Scientist: The target is the H/ACA RNA-protein complex protein Gar1, from Acidianus.

Target sequence: MTKINTFYLGTFYKQVLEDKWLIKASRDVDYTRHDPIGRIVLDSKGNRVGKVIDVIGNVQNPYALVIPITPSPPKGELYVEFPQRSKKVRRDRR

Starting minibinder: GVDEIIEVAKEGIRRAYANDPEEAKKAIKRIESFAKKNPEKFLEIYNEVIGGSSYYLFRRESSGSSSKSIMAVMYVNLDDAIEKAEKQQ

The two are predicted to dock like this:
């Protein structure tokens, strides 16, 4: 169990526009529960590979649009990093 | 006419796959071949996919999705729909 809050984003699907990646989930994911916009994308090894700038599509087939940090599209499953909760956040949770 | 819609679709594909010319080339060939053989079905698919209204479901109010990003996804979905329809023939 890690101290980093990460949530499944999807896998690389296609390059789109000038230099962006379209990420498609291969299993159920609820982006409204854990909004990935603005979050750092991690590969399966924990390397930072991009940043989510948008979520587009219908509820049954959503895509994440990612600006790459690395020169090649990542392989395997991708995740987004969420900030670790502060002590104040824990105190406010009931 | 269908010919005008084919050219619009090809331009949308070129913009969506701007950084992936091999994917653009494949998608354009699929669209041209399918639309030439099945012009009425092509128009049906085009209107359903490009005319759909559900692509804004996760857009945050203040952050807004760019129109270029939304259009790119719509044309990726058109390419997928044409490929699927082509395989069903």
């Amino acid at each position: 169990m890690t101290k980093i809050n990460t949530f499944y984003l999807g896998t690389f699907y296609k390059q789109v526009l000038e230099d962006k990646w379209l990420i498609k989930a291969s299993r159920d994911v609820d982006y409204t529960r854990h909004d990935p916009i603005g979050r750092i994308v991690l590969d399966s090894k924990g390397n930072r590979v991009g940043k989510v700038i948008d979520v587009i599509g219908n509820v049954q087939n959503p895509y994440a649009l990612v600006i790459p940090i690395t020169p090649s599209p990542p392989k395997g499953e991708l995740y987004v990093e969420f900030p670790q909760r502060s002590k104040k956040v824990r105190r406010d949770r009931r | 006419g269908v010919d005008e819609i084919i050219e619009v679709a090809k331009e949308g594909i070129r913009r969506a796959y701007a950084n992936d010319p091999e994917e653009a080339k494949k998608a354009i060939k699929r669209i041209e071949s399918f639309a030439k053989k099945n012009p009425e079905k092509f128009l049906e698919i085009y209107n359903e996919v490009i005319g759909g209204s559900s692509y804004y479901l996760f857009r945050r109010e203040s952050s807004g999705s760019s129109s270029k990003s939304i259009m790119a996804v719509m044309y990726v979905n058109l390419d997928d729909a044409i490929e699927k329809a082509e395989k069903q023939q």

Colleague: All structures and binding outcomes here are computed predictions, and none is an experimental measurement.

Scientist: The first trial pairs binder mutations R59Q and V73I. R59, in a loop, grazes target V55, while V73, on helix 4, packs against target L22, I56 and Y63.

Colleague: Computed binding goes down sharply, and no reliable pose emerges. The larger isoleucine might crowd a snug hydrophobic site, but either mutation could be responsible.

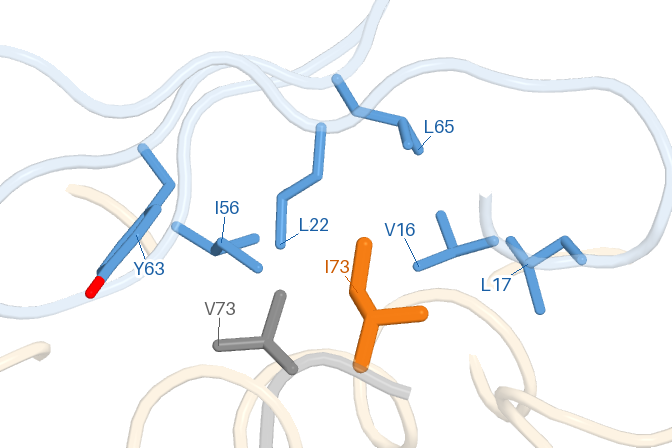
V73I near target L22, I56 and Y63, with the old side chain gray, the new one orange and target residues blue. Here and below, any dashes link polar atoms that lie close in one sampled model; the text follows the consensus of the predictions, so the two can differ.

Scientist: What about D80Y? This helix 4 aspartate hydrogen-bonds to target Y13.

Colleague: Computed binding goes up, making this the incumbent. Y80 lies against target Y13 and K24, probably benefiting from its broad ring. The pose also shifts: binder V73 gains target V16 and L17, while binder Y17 and A18 lose contacts with target K14 and L17, respectively.

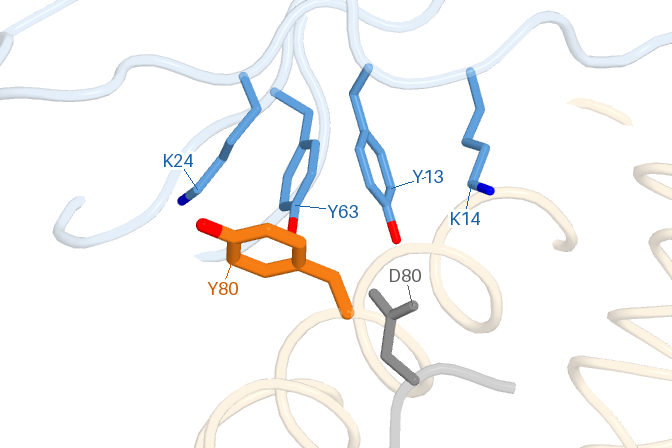
D80Y with target Y13, K14, K24 and Y63.

Scientist: E23, on binder helix 2, forms a salt bridge with target K14. How does E23H fare?

Colleague: Computed binding drops steeply, with no dependable pose. Histidine is mostly neutral, so it probably cannot replace the charge pairing.

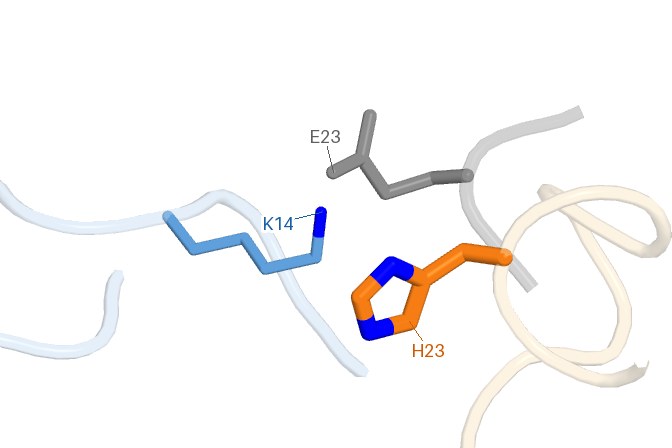
E23H beside target K14.

Scientist: Next are Y17N, Y56F and F58Y, all in binder loops. Y17 brushes target K14, Q15 and V16; Y56 brushes target G57 and V59; F58 brushes target D54 and V55.

Colleague: Computed binding goes far down, and the binder's placement becomes uncertain. Such light contacts don't explain the loss.

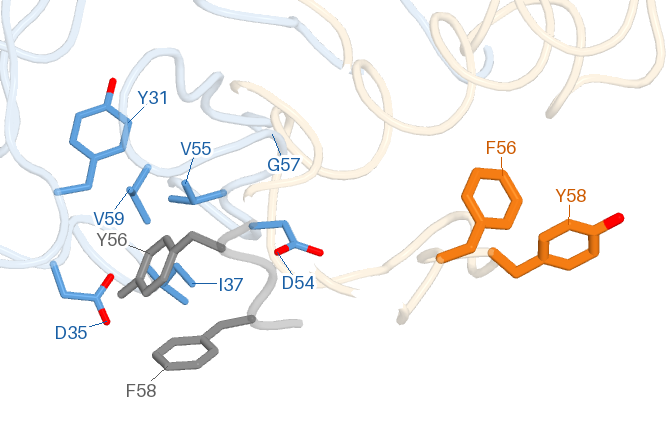
F58Y and Y56F laid onto the earlier pose, near target D54, V55, G57 and V59.

Scientist: And E48S with L57M and F58N? E48, on helix 3, hydrogen-bonds through its backbone to target N58. Loop residues L57 and F58 skim target D54 and V55, and L57 also skims target I56.

Colleague: Computed binding holds about level, so the incumbent stays. S48 keeps the backbone bond, which needs no particular side chain. M57 and N58 on the binder make no lasting contact, but its Y55 gains packing on target T32 and V59, perhaps compensating.

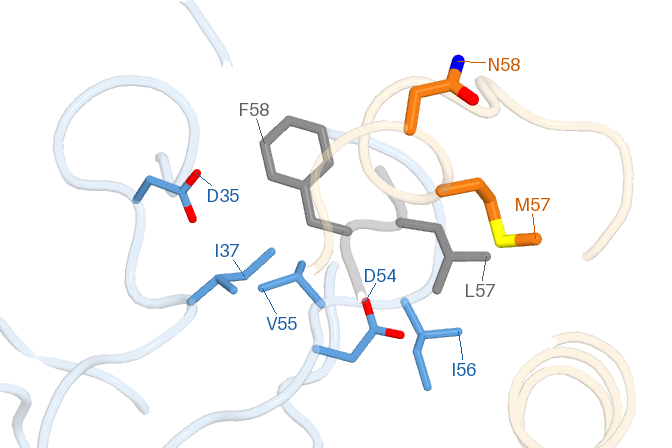
L57M and F58N near target D54, V55 and I56.

Scientist: Suppose E23Q comes with S69E. E23 pairs with target K14, and S69, on helix 4, rests against target L17.

Colleague: Computed binding goes down, without a trustworthy pose. Glutamine keeps glutamate's shape but lacks its charge, a plausible cause, though S69E may contribute.

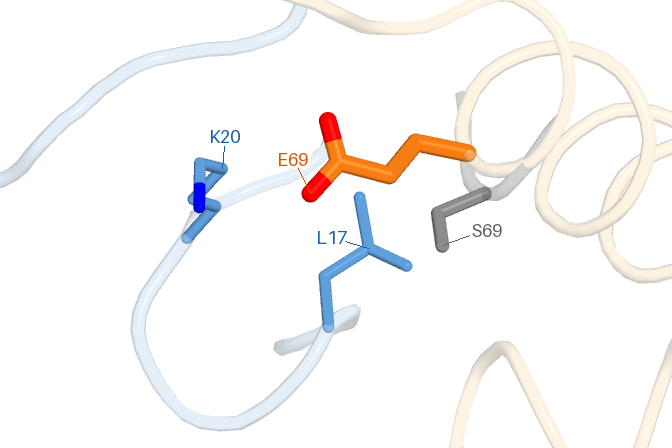
S69E with target L17 and K20.

Scientist: What does E23N alone do at that salt bridge to target K14?

Colleague: It sends computed binding sharply down and leaves the pose unresolved. Asparagine is both shorter and neutral, which again suggests that the charge pairing matters.

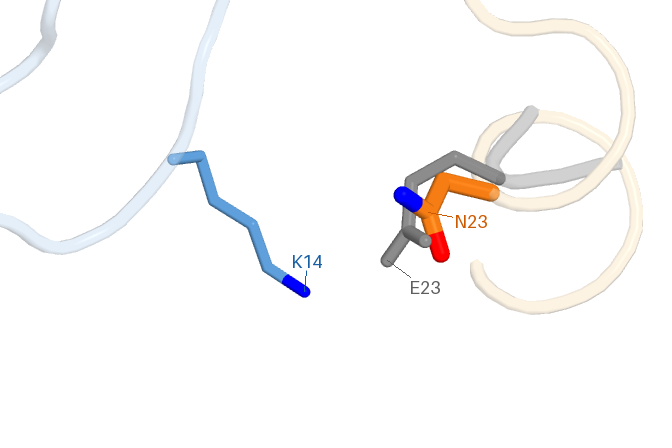
E23N laid onto the earlier pose, beside target K14.

Scientist: Then E23R with S69A, again changing the residues that meet target K14 and L17?

Colleague: There is a large fall in computed binding, and no credible pose. Arginine would put a positive charge beside the lysine, likely repelling it. The effect of S69A can't be separated out.

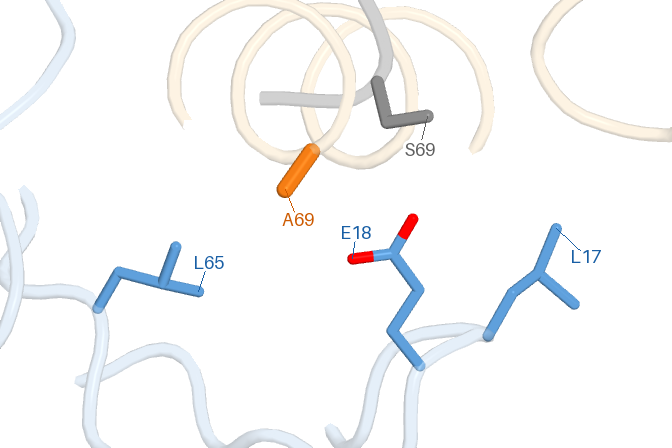
S69A with target L17, E18 and L65.

Scientist: Binder A16, on helix 1, shares a backbone-to-backbone hydrogen bond with target L17. What happens with A16V?

Colleague: Computed binding goes down heavily, with no settled placement. Valine is branched and less suited to helices, so it may disturb the close approach that bond requires.

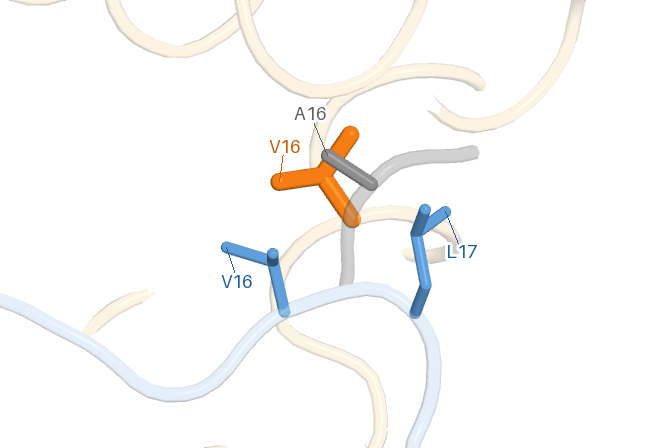
A16V beside target V16 and L17.

Scientist: How about R59M? In the incumbent, this loop arginine only grazes target D54.

Colleague: Computed binding plunges, and the pose is uncertain. That faint contact hardly explains it, although losing a positive charge near an acidic residue might matter.

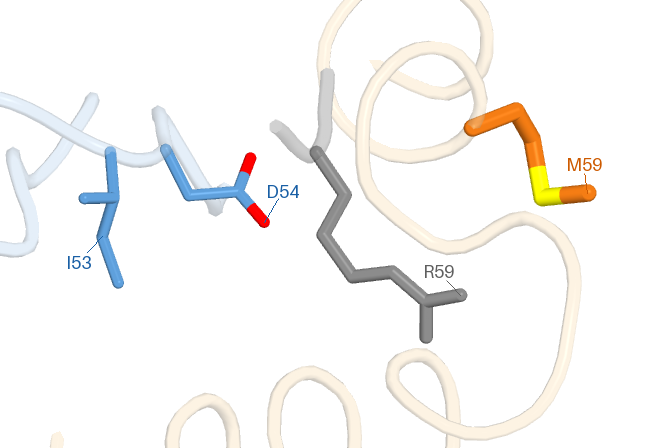
R59M laid onto the earlier pose, near target I53 and D54.

Scientist: Now S69D and N77L, both on helix 4. S69 sits against target L17, and N77 against target Y63.

Colleague: Computed binding goes up strongly, and both mutations enter the incumbent. D69 still touches target L17, while L77 reaches target L22 and I56 as well as Y63. In the binder's loop, Y55 gains target V59, and Y56 gains target I56 and G57. Leucine filling a hydrophobic patch is the likely reason, though the trial doesn't isolate it.

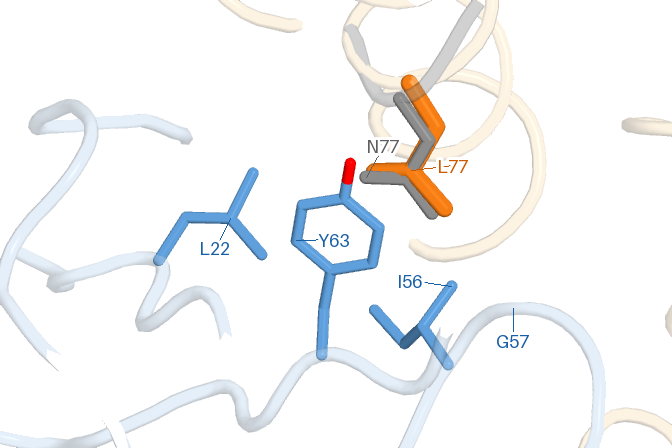
N77L with target L22, I56, G57 and Y63.

Scientist: Along the same helix, what of V76I with L77K? V76 lightly touches target Y13, V16 and L22, and L77 packs on target L22, I56 and Y63.

Colleague: Down goes computed binding, by a wide margin. I76 packs on target V16. K77 keeps target Y63 and hydrogen-bonds to the backbone of target N61, but loses L22 and I56. Binder Y55, Y56 and I70 also shed contacts. A charged side chain probably suits this greasy patch poorly, though I76 may share the blame.

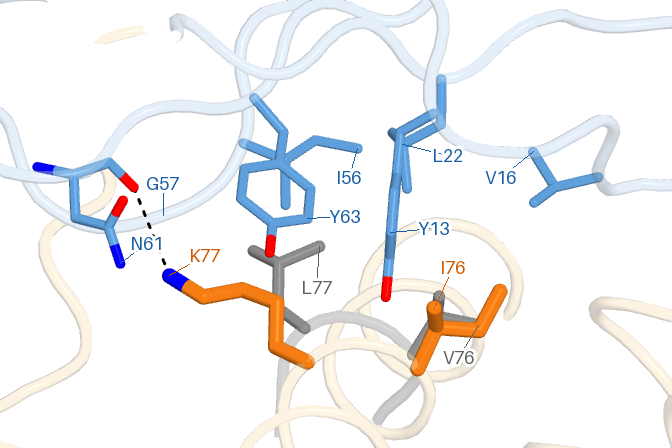
L77K and V76I with target V16, L22, I56, N61 and Y63.

Scientist: Take Y55W, R59P and D69Y together. Loop residue Y55 packs on target T32 and V59, R59 now forms a salt bridge with target D35, and D69 meets target L17.

Colleague: Computed binding goes down drastically, with no convincing pose. Proline removes the charge and restricts the loop, while the larger rings may not fit. Any of these could account for it.

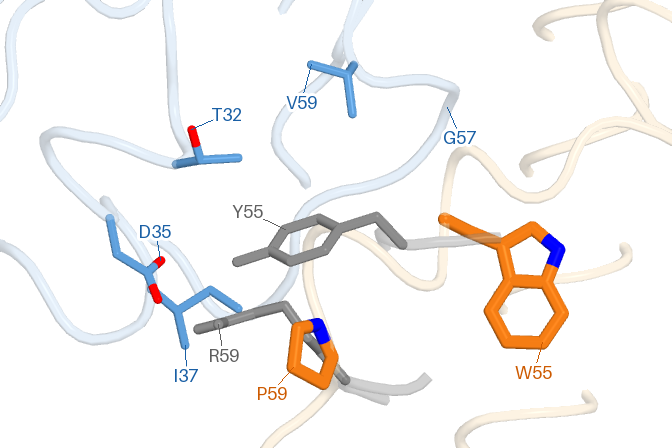
Y55W and R59P laid onto the earlier pose, near target T32, D35 and V59.

Scientist: What follows from S65K and I70V? S65, in the loop, hydrogen-bonds to target D54, and I70, on helix 4, packs on target D54 and I56.

Colleague: Computed binding declines. K65 finds no stable contact, V70 scarcely reaches either of isoleucine's partners, and binder S63 loses its hydrogen bond to target D54. Lysine's charge apparently doesn't make up for the lost hydrogen bonds and thinner packing.

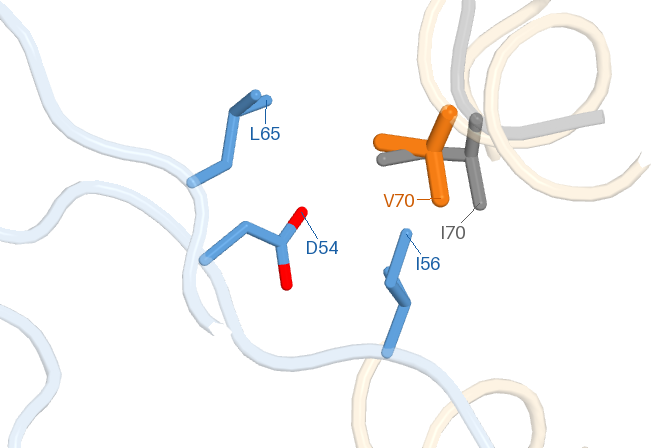
I70V with target D54, I56 and L65.

Scientist: And N19D, where the binder's loop asparagine leans on target E18?

Colleague: Computed binding is essentially unchanged, and the incumbent remains. D19 keeps the same contact, perhaps because shape counts for more than charge here.

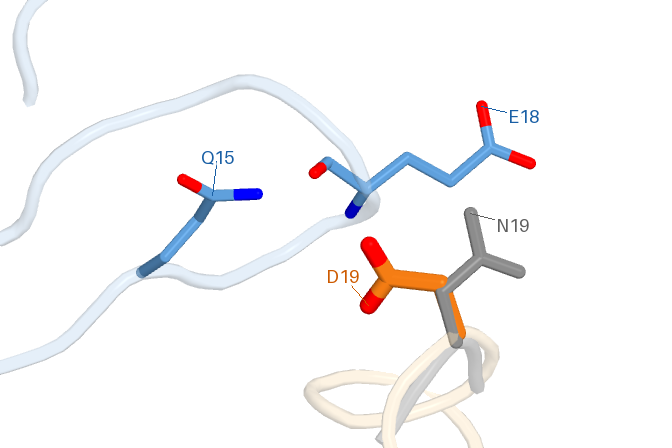
N19D near target Q15 and E18.

Scientist: Consider S63E, L77I and Y80D. Binder S63 hydrogen-bonds to target D54, L77 packs on target L22, I56 and Y63, and Y80 lies against target Y13 and K24.

Colleague: Computed binding goes up, so all three carry forward. E63 only skims target G38, K51 and I53, and I77 retains target I56 and Y63. D80, the starting residue restored, packs on target Y13 and K24, hydrogen-bonds to target Y13 and Y63, and forms a salt bridge with K24. Binder F58 gains target I37 and V76 gains target V16, while binder Y55 loses target V59. Aspartate may fit better with a hydrophobic residue at 77, but no mutation here earns the credit alone.

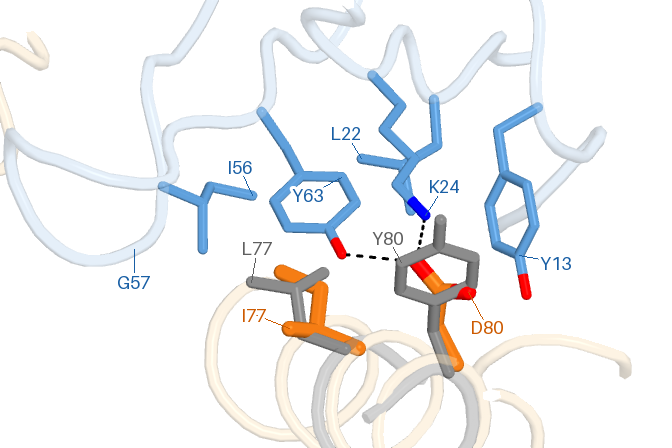
Y80D and L77I with target Y13, K24, I56 and Y63.

Scientist: Which design is best overall?

Colleague: That one, which differs from the start by S63E, S69D and N77I. Its computed binding is far higher, and its interface is confidently predicted.

Final sequence: GVDEIIEVAKEGIRRAYANDPEEAKKAIKRIESFAKKNPEKFLEIYNEVIGGSSYYLFRRESEGSSSKDIMAVMYVILDDAIEKAEKQQ

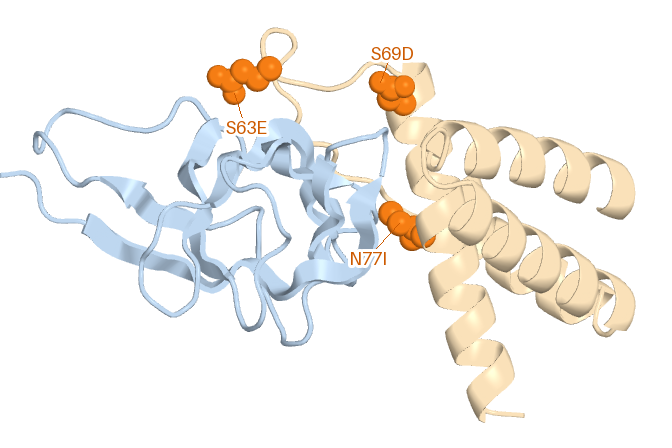
The final complex, with the target pale blue, the binder pale orange and side chains that differ from the start as orange spheres.

Scientist: So what does this target want from a binder?

Colleague: The predictions favor a hydrophobic face on helix 4, where I70, V73, M74, V76 and I77 cover the target's V16, L17, L22, I56 and Y63. Binder position 77 does well with leucine or isoleucine. Position 80 can use tyrosine for packing or, in the final setting, aspartate for polar bonds to target Y13, K24 and Y63.

Around that face, they favor glutamate at binder 23 opposite target K14, and a small alanine at binder 16, whose backbone bonds to target L17. In the final loop, binder S65 hydrogen-bonds to target D54, R60 pairs with target D35, and F58 packs on target D35, I37 and V55.

They argue against neutral or positive replacements for binder E23, valine at 16, and replacing R59, however slight its contacts appear. Lysine at 65 or 77 and a smaller residue at 70 also look unfavorable, though that evidence comes only from combined mutations.